Substitutions in a nanobody against a Hymenobacter DUF86 protein

The target is a DUF86 domain-containing protein from Hymenobacter.

Target sequence: MHIRDEVLFLQRCRSAYELGTIIHDETLSRAVVRSLEIIGEATKHVPLAWRDAYSQVQWKGIAGIRDRMIHHYFDIDFEIVAAVLENDLDTLGKTVALMLSELIDNPLHFS

Starting nanobody, numbered sequentially like the target: EVQLVESGGGQVETGGSLRLSCQASGSISRFRAHAWFRQRPGKEREFVATIFRSGGYTTYGSSVKGRFTISRDNAKSTVYLQMNSLKPEDTAVYYCYAKRNMRVSWGQGTQVTVSS

The predicted pose of the binder on its target:
């Protein structure tokens, strides 16, 4: 599952570096922006039933994250990046872990 | 090219306060983020504080949180770092930083020395 892999990567970055270091380092910030884009695209493929069942996650905002953080002329809004890393990442990670546990225990539940 | 000039550094006793200023050569409203970094003797440059263009979101390094406050004044094209409850460990060269897209600008640095 692409979402889980990218969330784990982002959580490792946040564990290894302070938020301000991540955002202002050229290499780390590029990697983080790319991982958020992958999460946003993968979220579009999460079935509606799953999104409804796990409404603690702001799925619509995550699915549209590229448009939220990348503006005209490829101007990146690092405030959005910082807010996601600080406020939304853990909820998404916990929720994806719950979804995977439910899929393993009841694979026909979400068809 | 934007130029960033720091001022307000100097020597202060433990427990004291200083306010650093970072004057930009143009309007700071064009930058999405401003920050302060510092380099302590024998250490690598480290993150201190960030303020984003919206002005409502700030983040701080763990060693300064609760003691330092970053702010901005768009009319004066200036970013500030209010440093309270200073400790000898805060002795460093403090650098102003501005980010526009993926381009970054650094100031030349201002020395802060906190005596015990």
């Amino acid at each position: 599952m692409h979402i889980r892999d990218e969330v784990l990567f982002l959580q490792r970055c946040r564990s290894a570096y302070e938020l301000g270091t991540i955002i202002h380092d050229e290499t780390l910030s590029r990697a983080v922006v790319r991982s958020l884009e992958i999460i946003g695209e993968a979220t579009k493929h999460v079935p509606l039933a799953w999104r409804d069942a796990y409404s603690q996650v702001q799925w619509k905002g995550i699915a549209g994250i590229r448009d939220r953080m990348i503006h005209h002329y490829f101007d990146i809004d690092f405030e959005i990046v910082a807010a996601v890393l600080e406020n939304d990442l853990d909820t998404l990670g916990k929720t994806v872990a719950l979804m995977l546990s439910e899929l393993i225990d009841n694979p026909l539940h979400f068809s | 090219e934007v130029q960033l000039v720091e001022s307000g550094g100097g020597q202060v006793e433990t427990g004291g306060s200083l306010r650093l200023s970072c004057q930009a050569s143009g309007s700071i409203s064009r930058f999405r983020a401003h920050a302060w970094f510092r380099q302590r003797p024998g250490k690598e440059r480290e993150f201190v504080a960030t303020i984003f263009r919206s002005g409502g979101y700030t983040t701080y390094g763990s060693s300064v949180k609760g003691r330092f406050t970053i702010s901005r004044d768009n009319a004066k094209s200036t970013v500030y770092l209010q440093m309270n409850s200073l400790k000898p460990e805060d002795t460093a060269v403090y650098y102003c930083y501005a980010k526009r897209n993926m381009r970054v600008s650094w100031g030349q640095g201002t020395q802060v020395t906190v005596s015990s």

All structures and binding effects described here are computed, not measured.

Problem: Is predicted binding preserved, improved or reduced following R32N+M102Y in the nanobody?

Solution: Improved, and this variant becomes the working design. In CDR1, N32 trades salt bridges with target D75 and D77 for hydrogen bonds to D75 and the I76 backbone, plus packing against F78. In CDR3, Y102 keeps methionine's contacts with target R30 and F78 and adds E26, S29 and I76. The broad ring plausibly covers this patch better, though either substitution could be responsible.

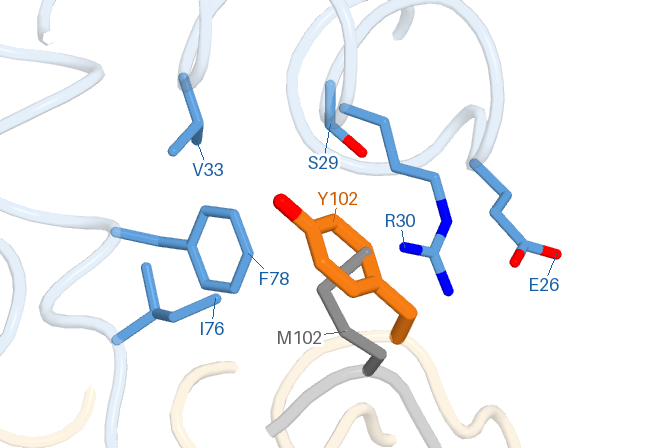
M102Y beside target E26, S29, R30, I76 and F78, with the old side chain gray, the new one orange and target residues blue. In every panel, a dashed line is a polar contact in that particular model; the discussion ignores those that don't recur across predictions.

Problem: What's the modelled binding outcome of Y57G+K99Y?

Solution: A large reduction. In CDR2, Y57 lay against target E79, A82 and A83 and hydrogen-bonded to E86, while CDR3's K99 touched target F78. Glycine removes one side chain and tyrosine bulks up the other, but the variant cannot be placed reliably, so the cause stays open.

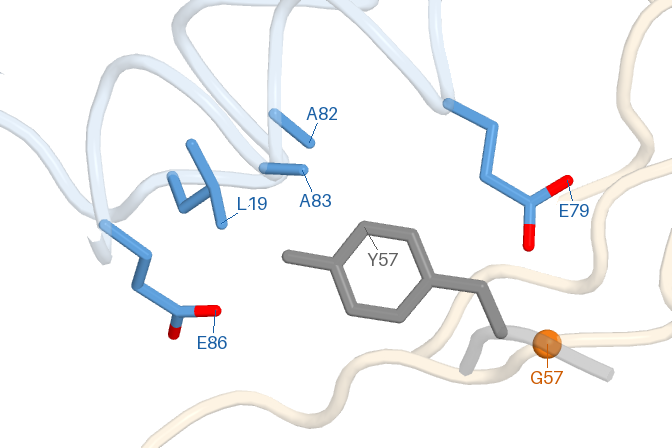
Y57G with target E79, A82, A83 and E86.

Problem: By your best estimate, does H34L+S54R+Y102F strengthen, weaken or preserve binding?

Solution: Weakens it greatly, by this estimate. CDR1 position 34 has no steady target contact either way. In CDR2, R54 merely rests against target E79, where serine made a hydrogen bond. F102, lacking tyrosine's hydroxyl, loses target E26. These modest changes don't fully explain the drop.

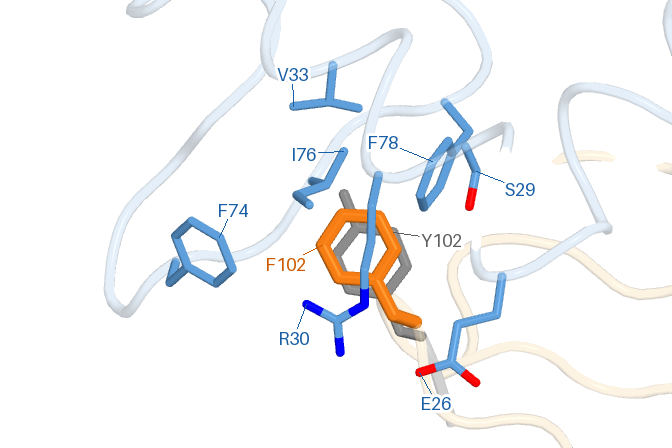
Y102F with target E26, S29, R30, I76 and F78.

Problem: Following Y57R+K99P, is computed binding preserved, improved or reduced?

Solution: Sharply reduced. R57 forms a salt bridge with target E86 but leaves A82 and A83, and P99 touches target H24 instead of F78. Hydrogen bonds from binder N32 to target D75 and binder Y97 to target H24 also disappear, suggesting that rigid proline may disturb the loops.

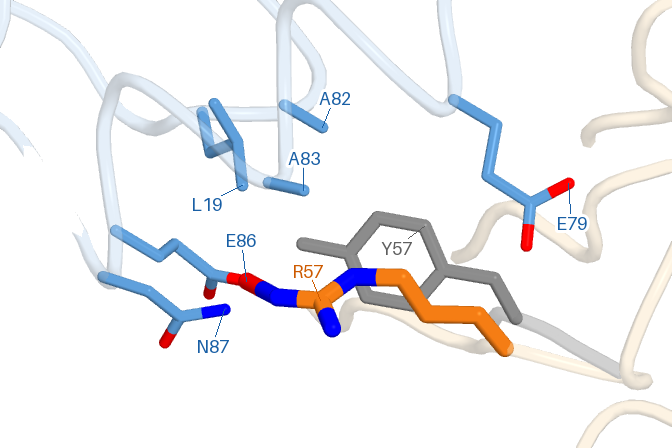
Y57R with target E79, A82, A83 and E86.

Problem: What does S54R+G55K+V104P do to predicted binding?

Solution: It brings an improvement, and the working design takes all three. R54 swaps serine's hydrogen bond to target E79 for a salt bridge with D77. K55 packs against E79 and bonds to it through the backbone, where glycine had no steady contact. CDR3 position 104 stays off the target. Positive charge plausibly suits this acidic stretch, but S54R also appeared in a poor variant, so context matters.

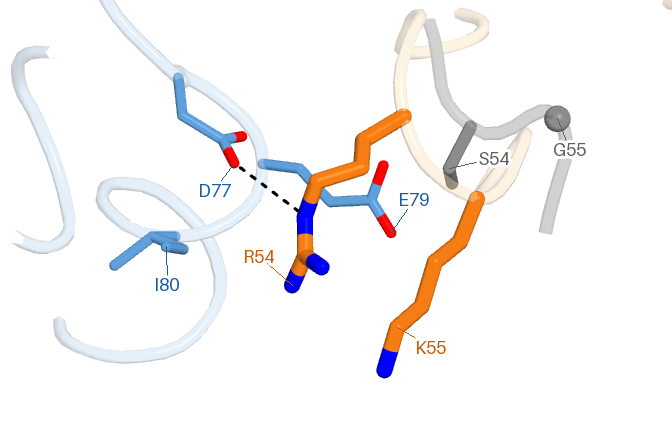
S54R and G55K with target D77, E79 and I80.

Problem: Would you estimate that Y57S+T59V strengthens, weakens or preserves binding?

Solution: Strengthens it, in the model, and both substitutions are carried forward. S57 gives up tyrosine's hydrogen bond to target E86 but bonds to E79 through both side chain and backbone. Nearby in CDR2, threonine only grazed target L19, whereas V59 packs against it. Replacing a hydroxyl with a methyl likely suits that greasy neighbor.

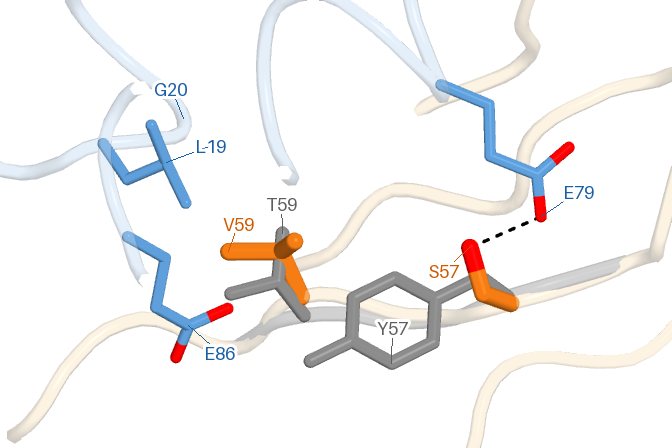
Y57S and T59V with target L19, G20, E79 and E86.

Problem: Is modelled binding preserved, improved or reduced with T50L+K99Y?

Solution: Greatly reduced, with no dependable binding pose. CDR2's T50 hydrogen-bonded to target H24, which leucine's side chain cannot do. K99 by now bonded to the target's I23 backbone and lay against H24 and F78. Bulkier replacements may crowd this region.

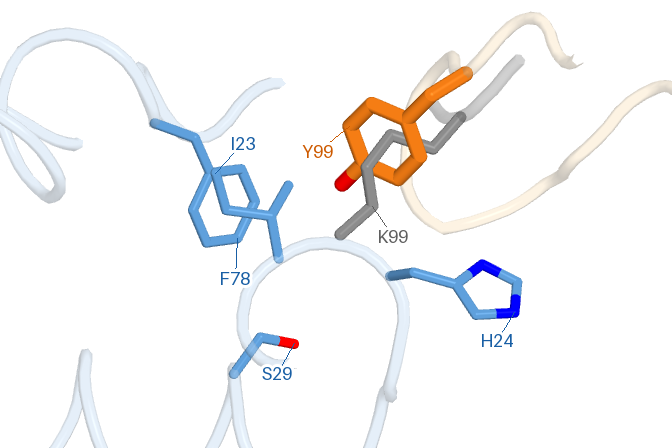
K99Y with target I23, H24, S29 and F78.

Problem: What's the computed binding outcome of K55L+Y97L?

Solution: No meaningful shift, and the working design stands. L55 keeps lysine's contacts with target E79, suggesting the charge there is dispensable. In CDR3, L97 still touches target H24 but loses tyrosine's hydrogen bonds. Other contacts rearrange, and a new backbone bond from binder R100 to target I76 may help compensate.

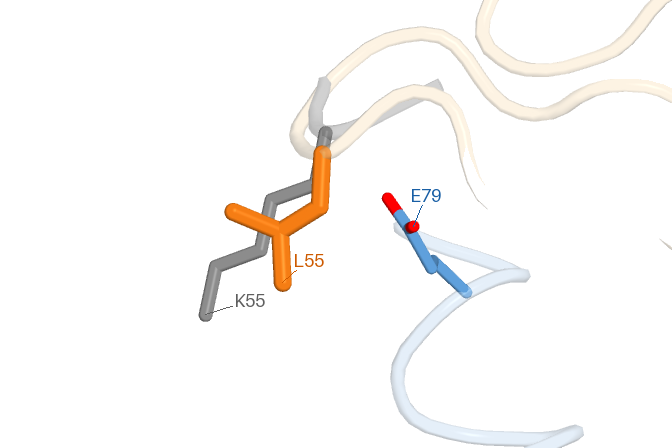
K55L with target E79.

Problem: Is A35R+V59N expected to strengthen, weaken or preserve binding?

Solution: Weaken it, and by a lot. CDR1's small A35 sat against target H24, where arginine may not fit, and polar asparagine seems a poor partner for target L19. Both explanations are tentative because the predicted placement is unreliable.

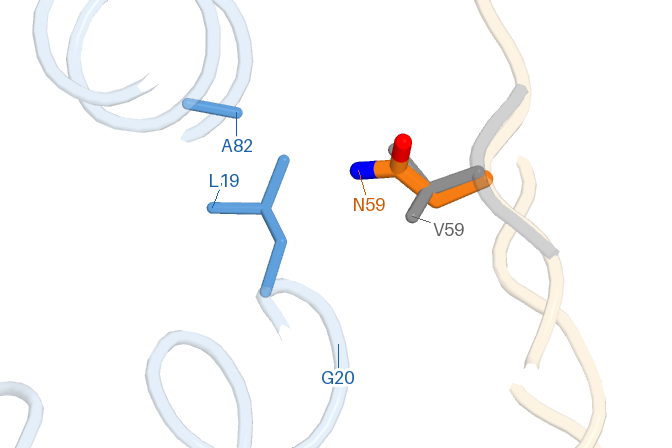
V59N, laid onto the earlier design's pose, with target L19, G20 and A82.

Problem: Does N32Y+T50S+Y102E leave predicted binding preserved, improved or reduced?

Solution: Heavily reduced, and no convincing complex emerges. The variant replaces the amide that bonded to target D75 and I76, trims the threonine against target H24, and exchanges a broad ring for a negative charge near target E26. Any of these could contribute.

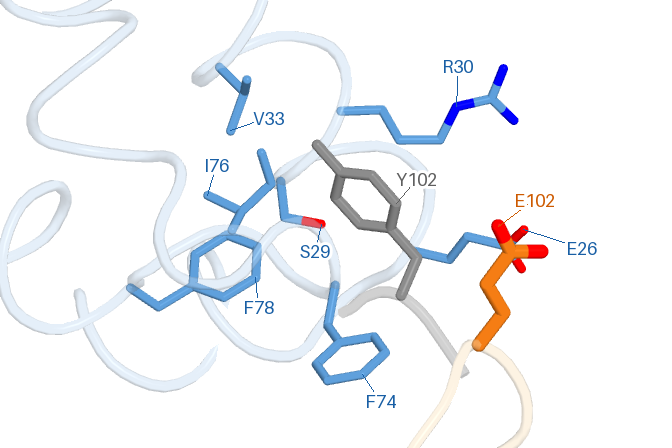
Y102E with target E26, S29, R30, I76 and F78.

Problem: What binding outcome is predicted for F52L+N101D?

Solution: A reduction. In CDR2, the smaller L52 keeps target I23, F78 and E79 but no longer reaches A82. In CDR3, asparagine bonded to the backbones of target F74 and I76. D101 keeps only the I76 bond and sits near target D75, where like charges probably repel.

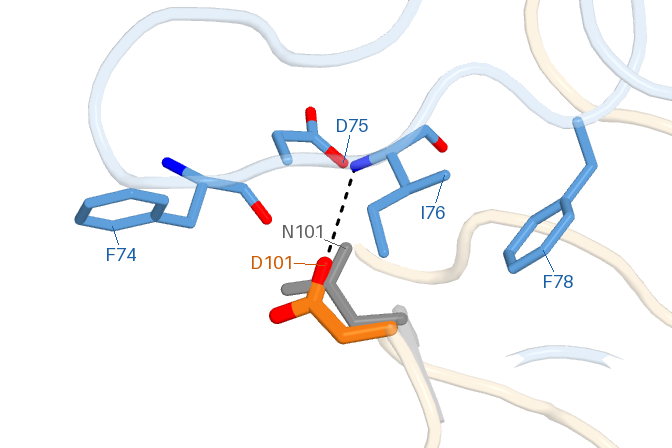
N101D with target F74, D75, I76 and F78.

Problem: What is your estimate for F52L+K99F: does it strengthen, weaken or preserve binding?

Solution: Weakens it severely, by this estimate, leaving the pose uncertain. Phenylalanine cannot reproduce K99's side-chain hydrogen bonding near target I23. F52L did less harm alongside N101D, which casts suspicion on K99F without isolating it.

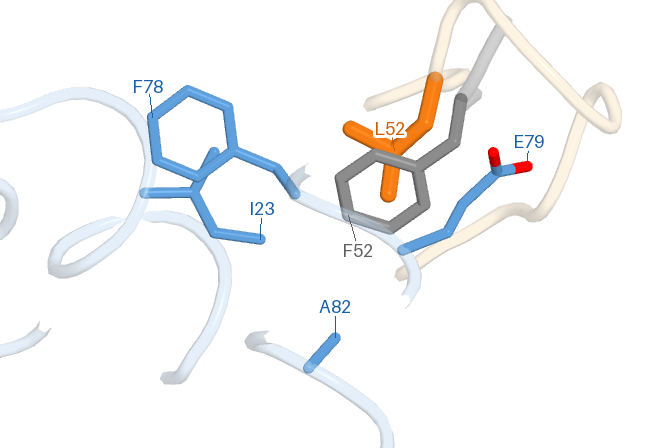
F52L with target I23, F78, E79 and A82.

Problem: Is binding predicted to be preserved, improved or reduced after R54K+S57L+N101F?

Solution: Reduced, by a wide margin. K54 keeps the salt bridge with target D77 but loses the packing there and the backbone bond to E79. L57 loses serine's side-chain bond to E79. F101 still touches target F74 and I76 but bonds to neither backbone. Packing apparently cannot replace these polar contacts.

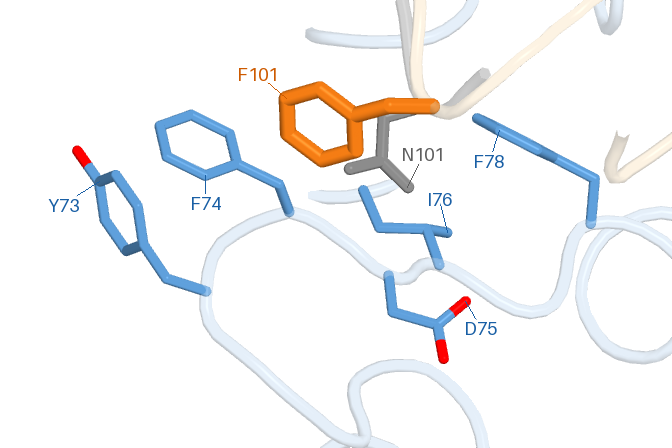
N101F with target F74, D75, I76 and F78.

Problem: What's the expected binding outcome of R53Y+K55N+Y97R?

Solution: A steep reduction. In CDR2, Y53 forfeits arginine's salt bridge with target D75. N55 loses its backbone bond to target E79, and binder R54 and S57 lose their bonds to E79 too. R97 retains tyrosine's contacts with target H24, so the damage more likely lies in CDR2.

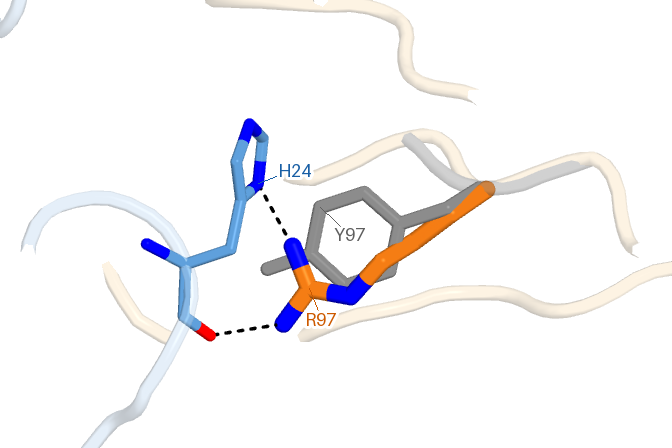
Y97R with target H24.

Problem: Could you estimate whether R54G+Y97R strengthens, weakens or preserves binding?

Solution: Weakens it greatly, as modelled. G54 loses arginine's hold on target D77 and E79. This time R97 leaves target H24 for a salt bridge with E79, which hints that the nanobody has shifted.

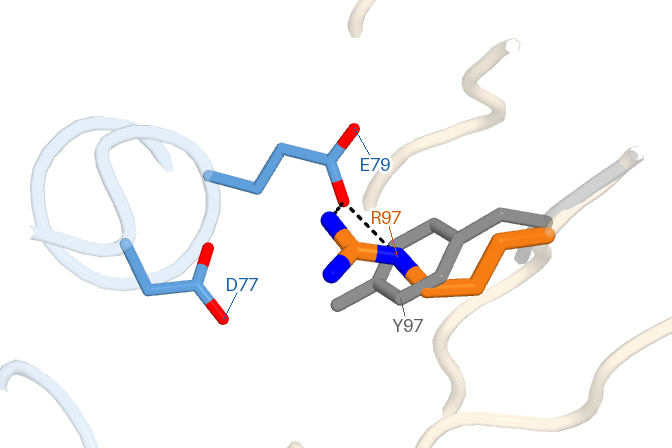
Y97R, with the old binder laid onto the new pose, beside target D77 and E79.

Problem: With N101Y+Y102K, is computed binding preserved, improved or reduced?

Solution: Strongly reduced. Y101 touches target D75 instead of bonding to F74 and I76, and K102 keeps none of the ring's contacts. Binder N32 also loses target I76 and F78, and binder R53 loses target D75, so the disruption seems to spread beyond CDR3.

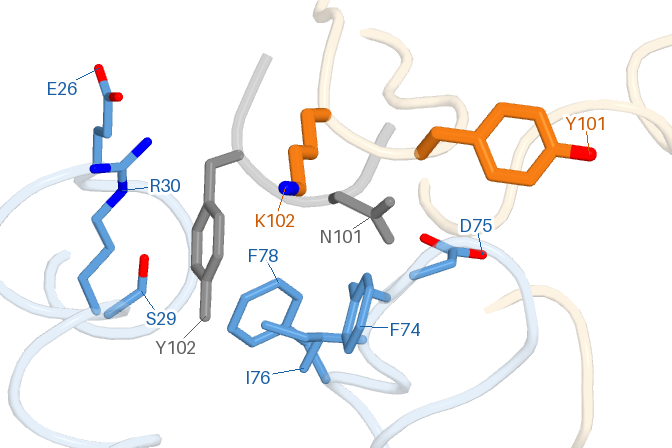
N101Y and Y102K with target E26, R30, F74, D75, I76 and F78.

The best design overall carries R32N+S54R+G55K+Y57S+T59V+M102Y+V104P. Its predicted binding is far better than the starting nanobody's, with moderate confidence in the modelled interface.

Final sequence: EVQLVESGGGQVETGGSLRLSCQASGSISRFNAHAWFRQRPGKEREFVATIFRRKGSTVYGSSVKGRFTISRDNAKSTVYLQMNSLKPEDTAVYYCYAKRNYRPSWGQGTQVTVSS

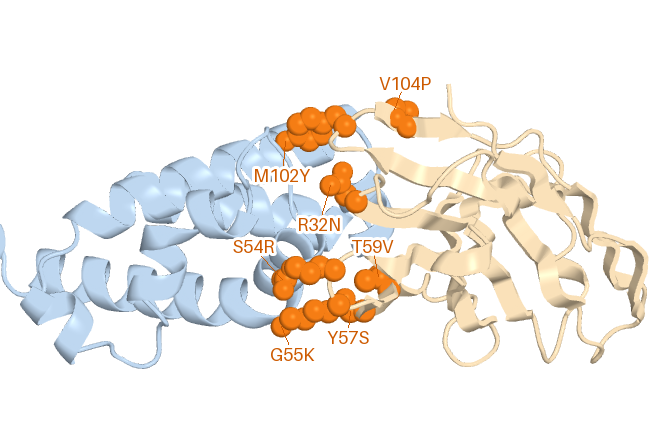
The final complex, with the target pale blue, the binder pale orange and side chains that differ from the start as orange spheres.

No substitution is tested alone, so the lessons are inferences. Around target H24, the predictions favor the binder's small A35 and T50, framework rings F37 and F47, and slender K99. Binder Y97 hydrogen-bonds to H24, though leucine is tolerated there alongside K55L. The target's hydrophobic surface suits binder F52 against I23 and F78, Y102 across I76, F78 and the neighboring helix, and V59 against L19.

Along the target's acidic stretch from D75 to E79, the predictions favor binder arginines at 53 and 54 and compact hydrogen-bonding side chains at N32, S57 and N101. They argue against rings or proline at binder position 99, charge at 102, an acid or ring at 101, and changes that break CDR2's hydrogen bonds to target E79.